The binder covers a helical face of the target, ferredoxin, where a stretch of nonpolar side chains is bordered by charged and polar ones.

Target sequence: MSTATLQNTKWQSCIDACMRCAEACEFCATSDLREQDVKMMATCAQINRECAVVCWTSASLMSMDSQFAKQFCRLCADICDACAQECDRHNVDHCKRCAQACRSCAEECRRMAR

Starting binder sequence: SKEKLFLYFFSKMEAQYSVVKYAAEKNYDELAKELAKIFYFQFENFAKKYLNKGYLTEKEFDFFKKMFKKIFKKFL

Folding the sequences together gives this model.
């Protein structure tokens, strides 16, 4: 990670978790398409893309100190939970890593949204 | 392939719409409108990279922008 520091320490733990989750979800969505049975992975790939979208957006709103940051983090946590549940249905490494990142992100997002 | 690229763009747009629709279902109407604006800029910037690399024609780029605006019309 770069030594360049974000100056918004209020949100930083949640921002970091969202960025890690977004990367994991993008990797997972792409990796799902490389599986032998792509049709079995279709639902996972879709929720992975949705989760990546919300995690990048959460990080952006928090970095901007947007009035919508807390409200959006509530939605982000919901989608991260759904993504983790879907990933748990698949016994492959990229799904397991994605699920772990999603659970961590959901926890941080709920804390932030309080 | 061009077909896989188009599917990727459609999948990205579908994911963005799903998120906006979810916000609207929670009665977060102002958030849904703001998300649609953010997602348009993200989508346009993403597609513009492919235009600049020659993977999309200008006609195809315009098609995707118009389709986004049509699908997200009630939020934009």
């Amino acid at each position: 990670m770069s030594t360049a520091t974000l100056q918004n320490t209020k949100w930083q733990s949640c921002i970091d978790a969202c960025m890690r989750c977004a990367e994991a979800c993008e990797f997972c969505a792409t990796s799902d398409l490389r599986e032998q049975d792509v049709k079995m992975m279709a639902t996972c790939a879709q929720i992975n893309r949705e989760c990546a979208v919300v995690c990048w957006t959460s990080a952006s709103l928090m970095s901007m100190d947007s009035q919508f940051a807390k409200q959006f983090c509530r939605l982000c946590a919901d989608i991260c939970d759904a993504c983790a549940q879907e990933c748990d249905r698949h016994n492959v490494d990229h799904c397991k890593r994605c699920a772990q990142a999603c659970r961590s992100c959901a926890e941080e997002c709920r804390r932030m949204a309080r | 392939s061009k077909e896989k690229l188009f599917l990727y763009f459609f999948s990205k747009m579908e994911a963005q719409y799903s998120v906006v629709k979810y916000a609207a279902e929670k009665n977060y109407d102002e958030l849904a409108k703001e998300l649609a604006k953010i997602f348009y800029f993200q989508f346009e910037n993403f597609a513009k990279k492919y235009l600049n690399k020659g993977y999309l024609t200008e006609k195809e780029f315009d098609f995707f922008k118009k389709m986004f605006k049509k699908i997200f019309k009630k939020f934009l």

The starting design, our first lead, lays its first helix across target residues R49, E50, V53, V54, F72, L75 and D78. A loop and the second helix reach target Q71, F68 and T57. Nothing here has been assayed, so all structures and effects on binding are model predictions. Each candidate alters binder residues in the current lead and is compared with that lead.

Flagging S18N/V19L, which is predicted to be far looser than the current lead. Binder S18 hydrogen-bonds to target E50, while V19 rests against target V54 and F72. The model cannot place the variant reliably. Leucine may crowd a site that fits valine, or asparagine may suit E50 poorly.

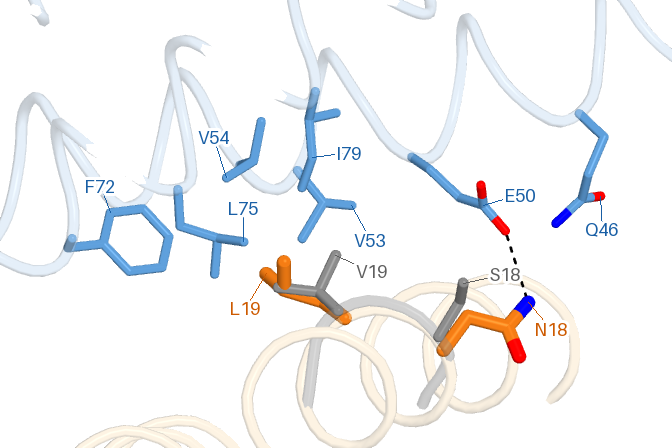
S18N/V19L near target E50, V54 and F72, with old side chains gray, new ones orange and target residues blue. Each close-up shows one of several predicted models, with close polar atoms joined by dashes; the text goes by what most predictions agree on, which may be fewer bonds.

After Y22M/Y28W, predicted affinity for the target is about the same. Methionine gives up the hydrogen bond from Y22 to target D78, keeps L75 and adds I79. Tryptophan in the loop holds target Q71 but loses L75. Gains and losses may cancel, and neither change is kept.

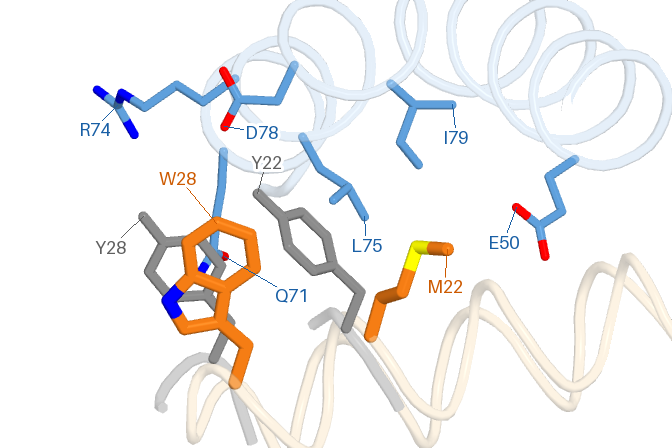
Y22M/Y28W with target Q71, L75, D78 and I79.

Relative to the current lead, L35M/Q42E is predicted to bind worse. M35 keeps target F72 and adds L75, while E42 loses a faint contact with target T57. Elsewhere, binder V19 trades target F72 for E50 and I79, and Y28 leaves L75. Methionine's longer reach may come at the cost of its neighbors' fit.

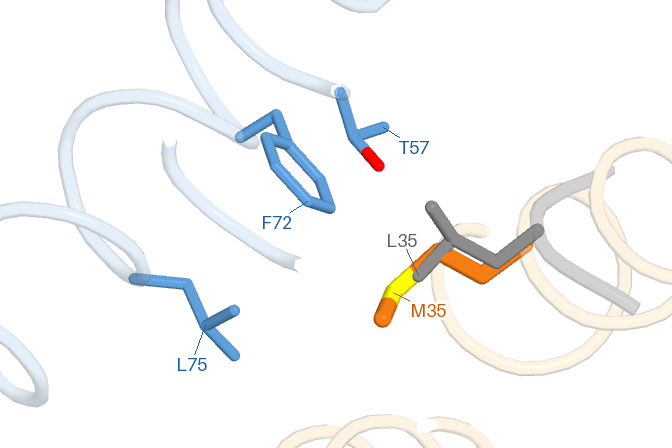
L35M with target T57, F72 and L75.

The S18K/K26R variant's computed affinity rises far above that of the current lead, and both changes carry forward. K18 replaces serine's hydrogen bond to target E50 with a salt bridge. R26 stays against target L75 and forms another with D78. Binder Y22 switches its hydrogen bond from D78 to E50, K12 gains target V53, and Y28 loses L75. Pairing both acids with positive charges plausibly explains the gain, though the shares cannot be separated.

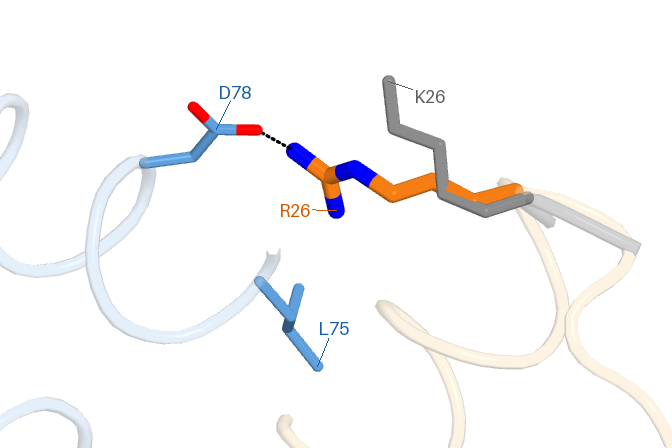
K26R with target L75 and D78.

Flagging S11N/K12L, which is predicted to be indistinguishable from the current lead. Asparagine makes fuller contact with target R49 than serine does, but leucine only grazes target V53, which the longer lysine lies against. The effects may offset each other, and the lead stays.

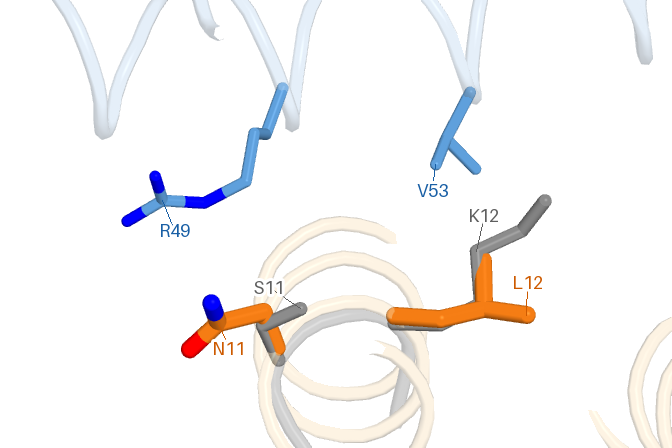
S11N/K12L with target R49 and V53.

After S11N/I38M, predicted affinity is higher, making this the current lead. N11 again meets target R49, and M38 settles against target L61, which isoleucine only brushes. Binder K12 loosens its contact with V53. A long, flexible nonpolar chain seems suited to reaching L61, although I38M is not tested alone.

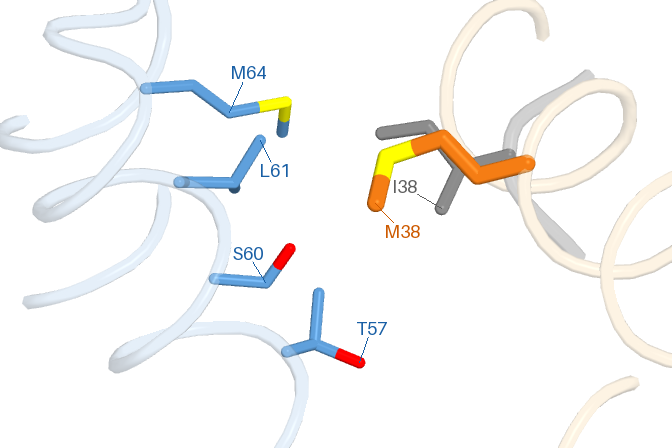
I38M with target T57, S60, L61 and M64.

Relative to the current lead, A15G/Y22H is expected to bind far worse. Glycine loses alanine's contacts with target R49 and E50, leaving a faint touch on V53. Histidine keeps target L75 and I79 but loses the hydrogen bond to E50. Binder N11 and Q16 also lose their partners, while F39 gains target T57. The first helix appears less well seated, perhaps partly because glycine destabilizes helices.

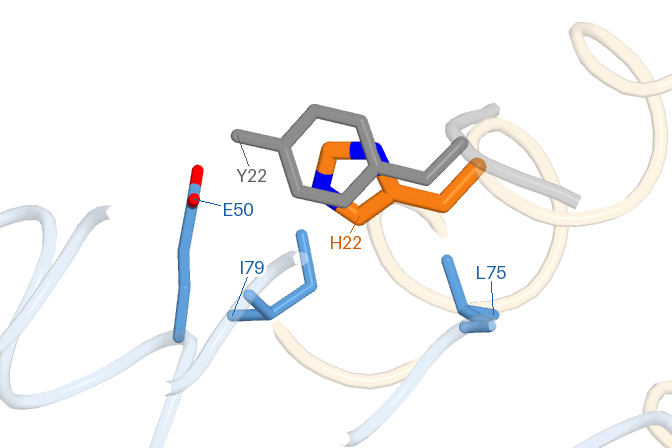
Y22H with target E50, L75 and I79.

The V19S/L35Q variant's modelled affinity sinks far below that of the current lead. In the lead, V19 covers target V53, V54 and F72, and L35 also presses against that phenylalanine. No dependable complex is predicted for the variant, likely because polar groups are costly to bury against this nonpolar patch.

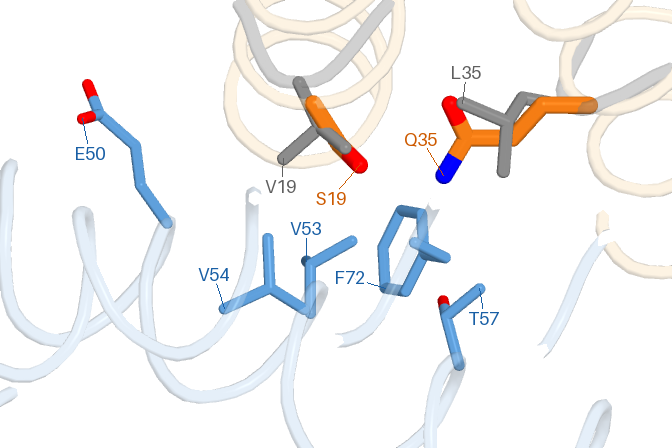
V19S/L35Q, overlaid on the earlier design's pose, with target V53, V54 and F72.

Flagging L31V/E34I, which is expected to be much looser than the current lead. Binder L31 nestles among target F68, Q71 and F72, with E34 alongside F68. The variant's placement is uncertain. Valine may be too short to span those residues, and both replacements branch near the backbone, which helices tend to disfavor.

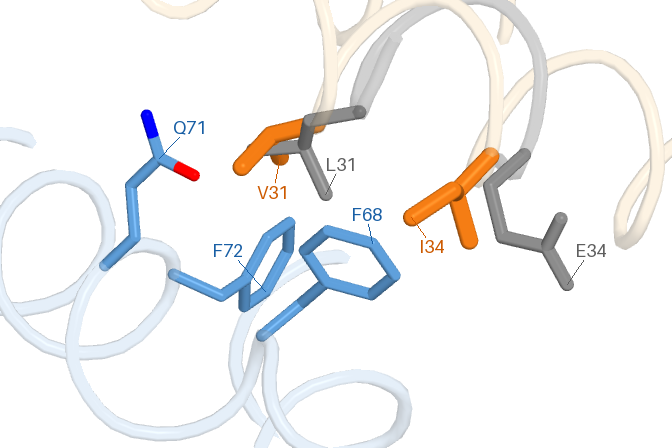
L31V/E34I with target F68, Q71 and F72.

After A15K/K18N, predicted affinity is far lower, and the model finds no convincing binding position. Lysine puts bulk and positive charge where A15 sits close to target R49 and E50. Asparagine removes the charge that K18 pairs with E50. Either could be responsible.

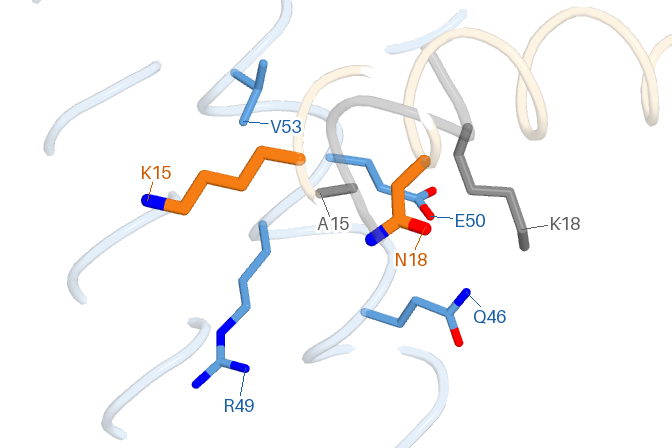
A15K/K18N with target Q46, R49, E50 and V53.

Relative to the current lead, K12L/A15V is predicted to bind worse. Leucine loses lysine's light contacts with target E26 and V53. Valine keeps target R49 and E50 and adds V53, but binder Q16 loses its own contact with V53. The extra bulk may nudge the helix out of place.

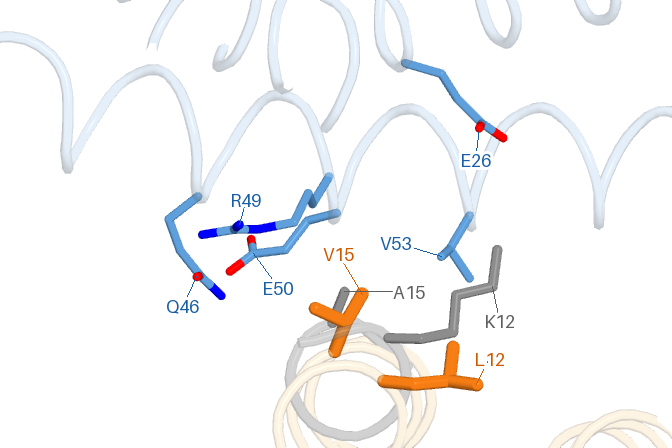
K12L/A15V with target E26, R49, E50 and V53.

The Y28W/F46E variant's computed affinity climbs above that of the current lead, and it takes over. Tryptophan spans target Q71 and L75, where tyrosine now meets only Q71. Binder R26 fits less closely against target D78 but keeps the salt bridge. Binder position 46 has no lasting target contact either way. The larger ring may help, but Y28W brought no predicted gain alongside Y22M, and an indirect effect of F46E remains possible.

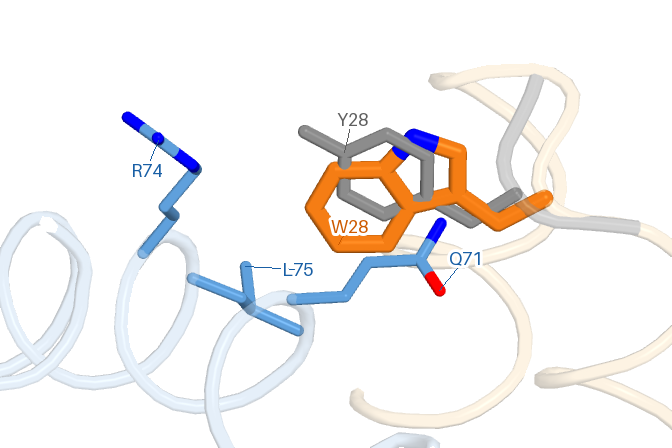
Y28W with target Q71, R74 and L75.

Flagging K4E/E14N, which is predicted to be far looser than the current lead, with no trustworthy placement on the target. Neither original residue holds a persistent target contact, so the contacts do not explain this result.

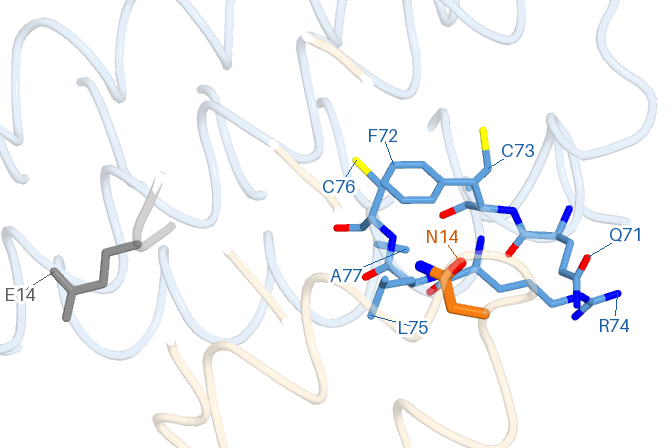
E14N, overlaid on the earlier design's pose, with target residues Q71 through A77.

After E14N/Y22M, predicted affinity is lower. Binder position 14 stays clear of the target. Methionine preserves contact with target L75 and I79 but cannot replace tyrosine's hydrogen bond to E50. That loss may matter more than the bond to D78 that Y22M removed from the starting design.

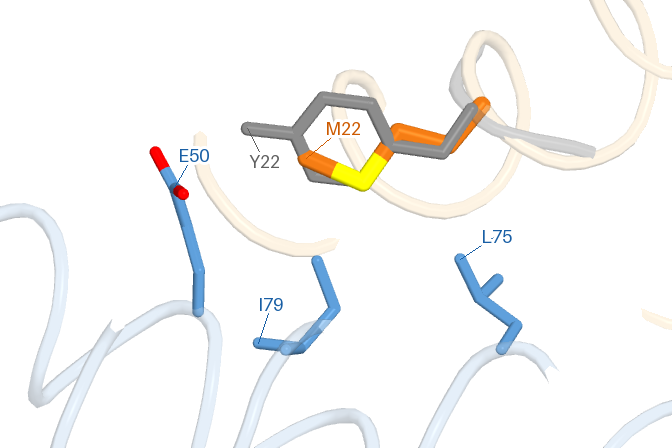
Y22M with target E50, L75 and I79.

Relative to the current lead, Y22M/F72L is expected to bind worse. This F72 is the binder's own, in its third helix, and neither it nor the leucine engages the target. M22 again keeps target L75 and I79 while losing E50. The same result beside two different partners points to the missing tyrosine.

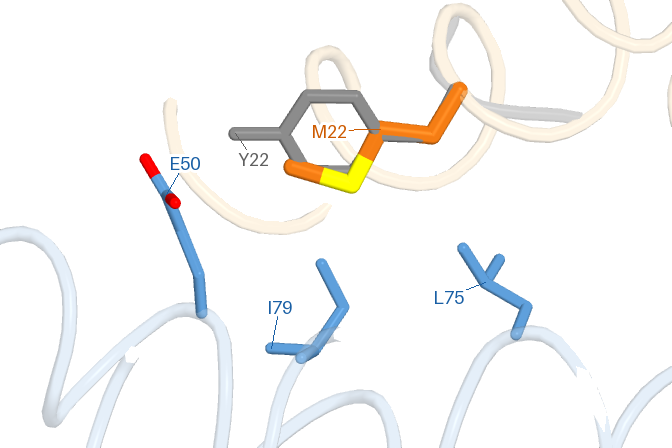
Y22M beside target E50, L75 and I79.

The R26K/F39D variant's modelled affinity falls far below that of the current lead, and its binding position is unresolved. R26 normally bridges to target D78, and F39 lies against target V53. The starting design docks with K26, so suspicion falls mainly on aspartate, which puts a charge against a nonpolar surface.

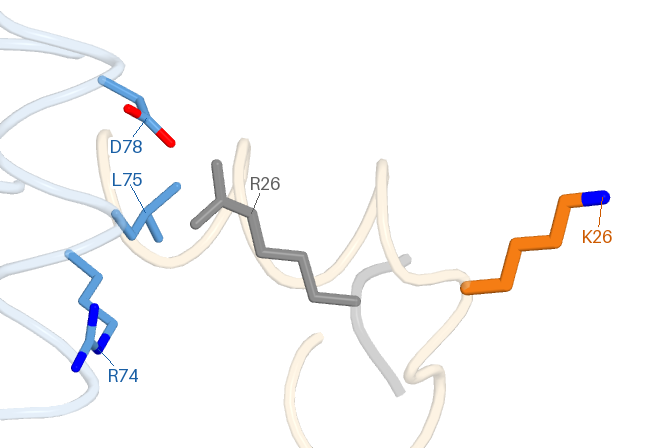
R26K, overlaid on the earlier design's pose, with target R74, L75 and D78.

Flagging A23I/L31E, which is expected to be much looser than the current lead. A23 only skims target L75, whereas L31 fills the space by target F68, Q71 and F72. The model yields no reliable complex. Burying glutamate beside aromatic rings is likely costly, and isoleucine may add crowding.

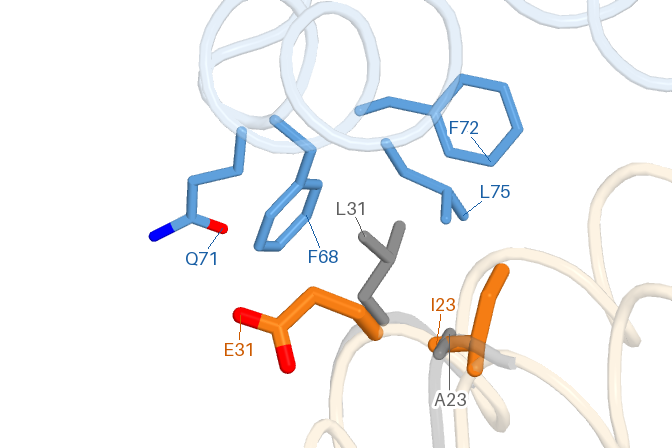
A23I/L31E with target F68, Q71, F72 and L75.

After K4E/E34V, predicted affinity is about the same, and the lead stands. Binder position 4 remains away from the target, and valine contacts target F68 as glutamate does. The charge at position 34 therefore looks dispensable, and K4E alone seems unlikely to explain the K4E/E14N result.

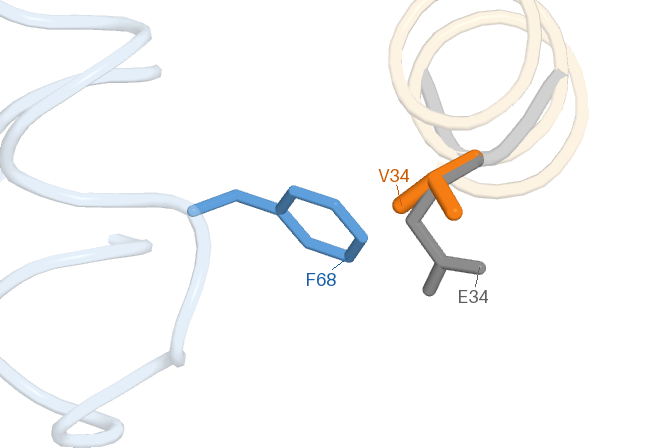
E34V with target F68.

Relative to the current lead, N11Q/L31V is predicted to bind far worse, with no credible docked arrangement. Glutamine lengthens the side chain facing target R49, while valine shortens the one facing F68, Q71 and F72. Since L31V/E34I behaves similarly, losing the leucine is the likelier cause.

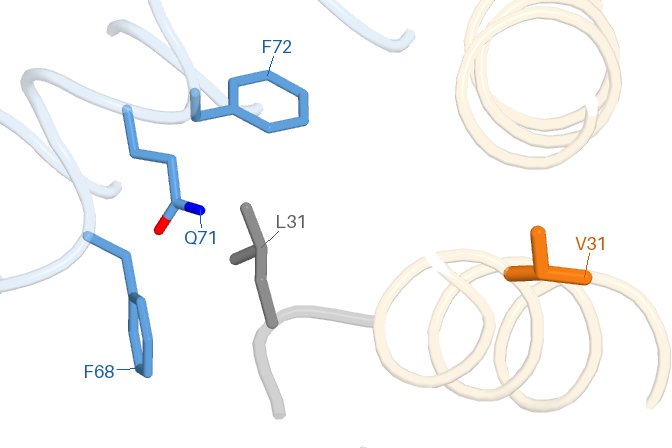
L31V, overlaid on the earlier design's pose, with target F68, Q71 and F72.

The best design overall carries S11N/S18K/K26R/Y28W/I38M/F46E. It is predicted to bind far better than the starting design, and its interface is modelled with confidence.

Final binder sequence: SKEKLFLYFFNKMEAQYKVVKYAAERNWDELAKELAKMFYFQFENEAKKYLNKGYLTEKEFDFFKKMFKKIFKKFL

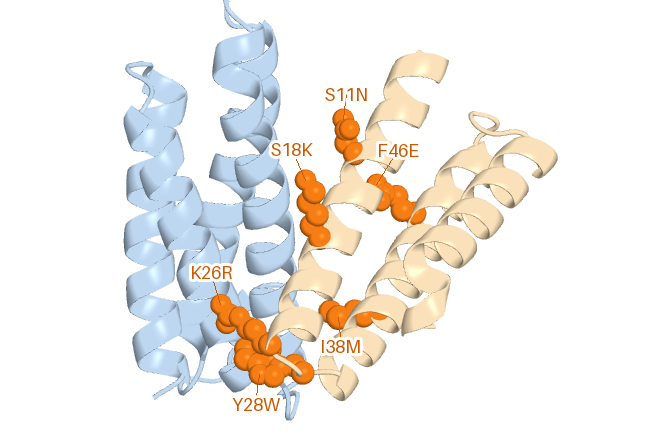
The final complex, with the target pale blue, the binder pale orange and side chains that differ from the start as orange spheres.

For this target, the predictions favor a snug nonpolar center flanked by salt bridges. Binder V19, L31, L35 and F39 cover target V53, V54, F68 and F72, with leucine at 31 especially well supported. Target E50 and D78 are best met by long positive side chains, binder K18 and R26. Tyrosine at 22 both hydrogen-bonds to target E50 and covers L75 and I79, and a small alanine at 15 fits against R49 and E50. At the edges, the favored binder has N11 against target R49, W28 over Q71 and L75, and M38 reaching T57 and L61, while position 34 appears to tolerate valine.

The predictions argue against polar or charged residues in the nonpolar center, shortening binder L31, replacing A15 with glycine or anything bulkier, and giving up Y22's bond to target E50. Because every change comes paired with another, these preferences for individual positions remain inferences.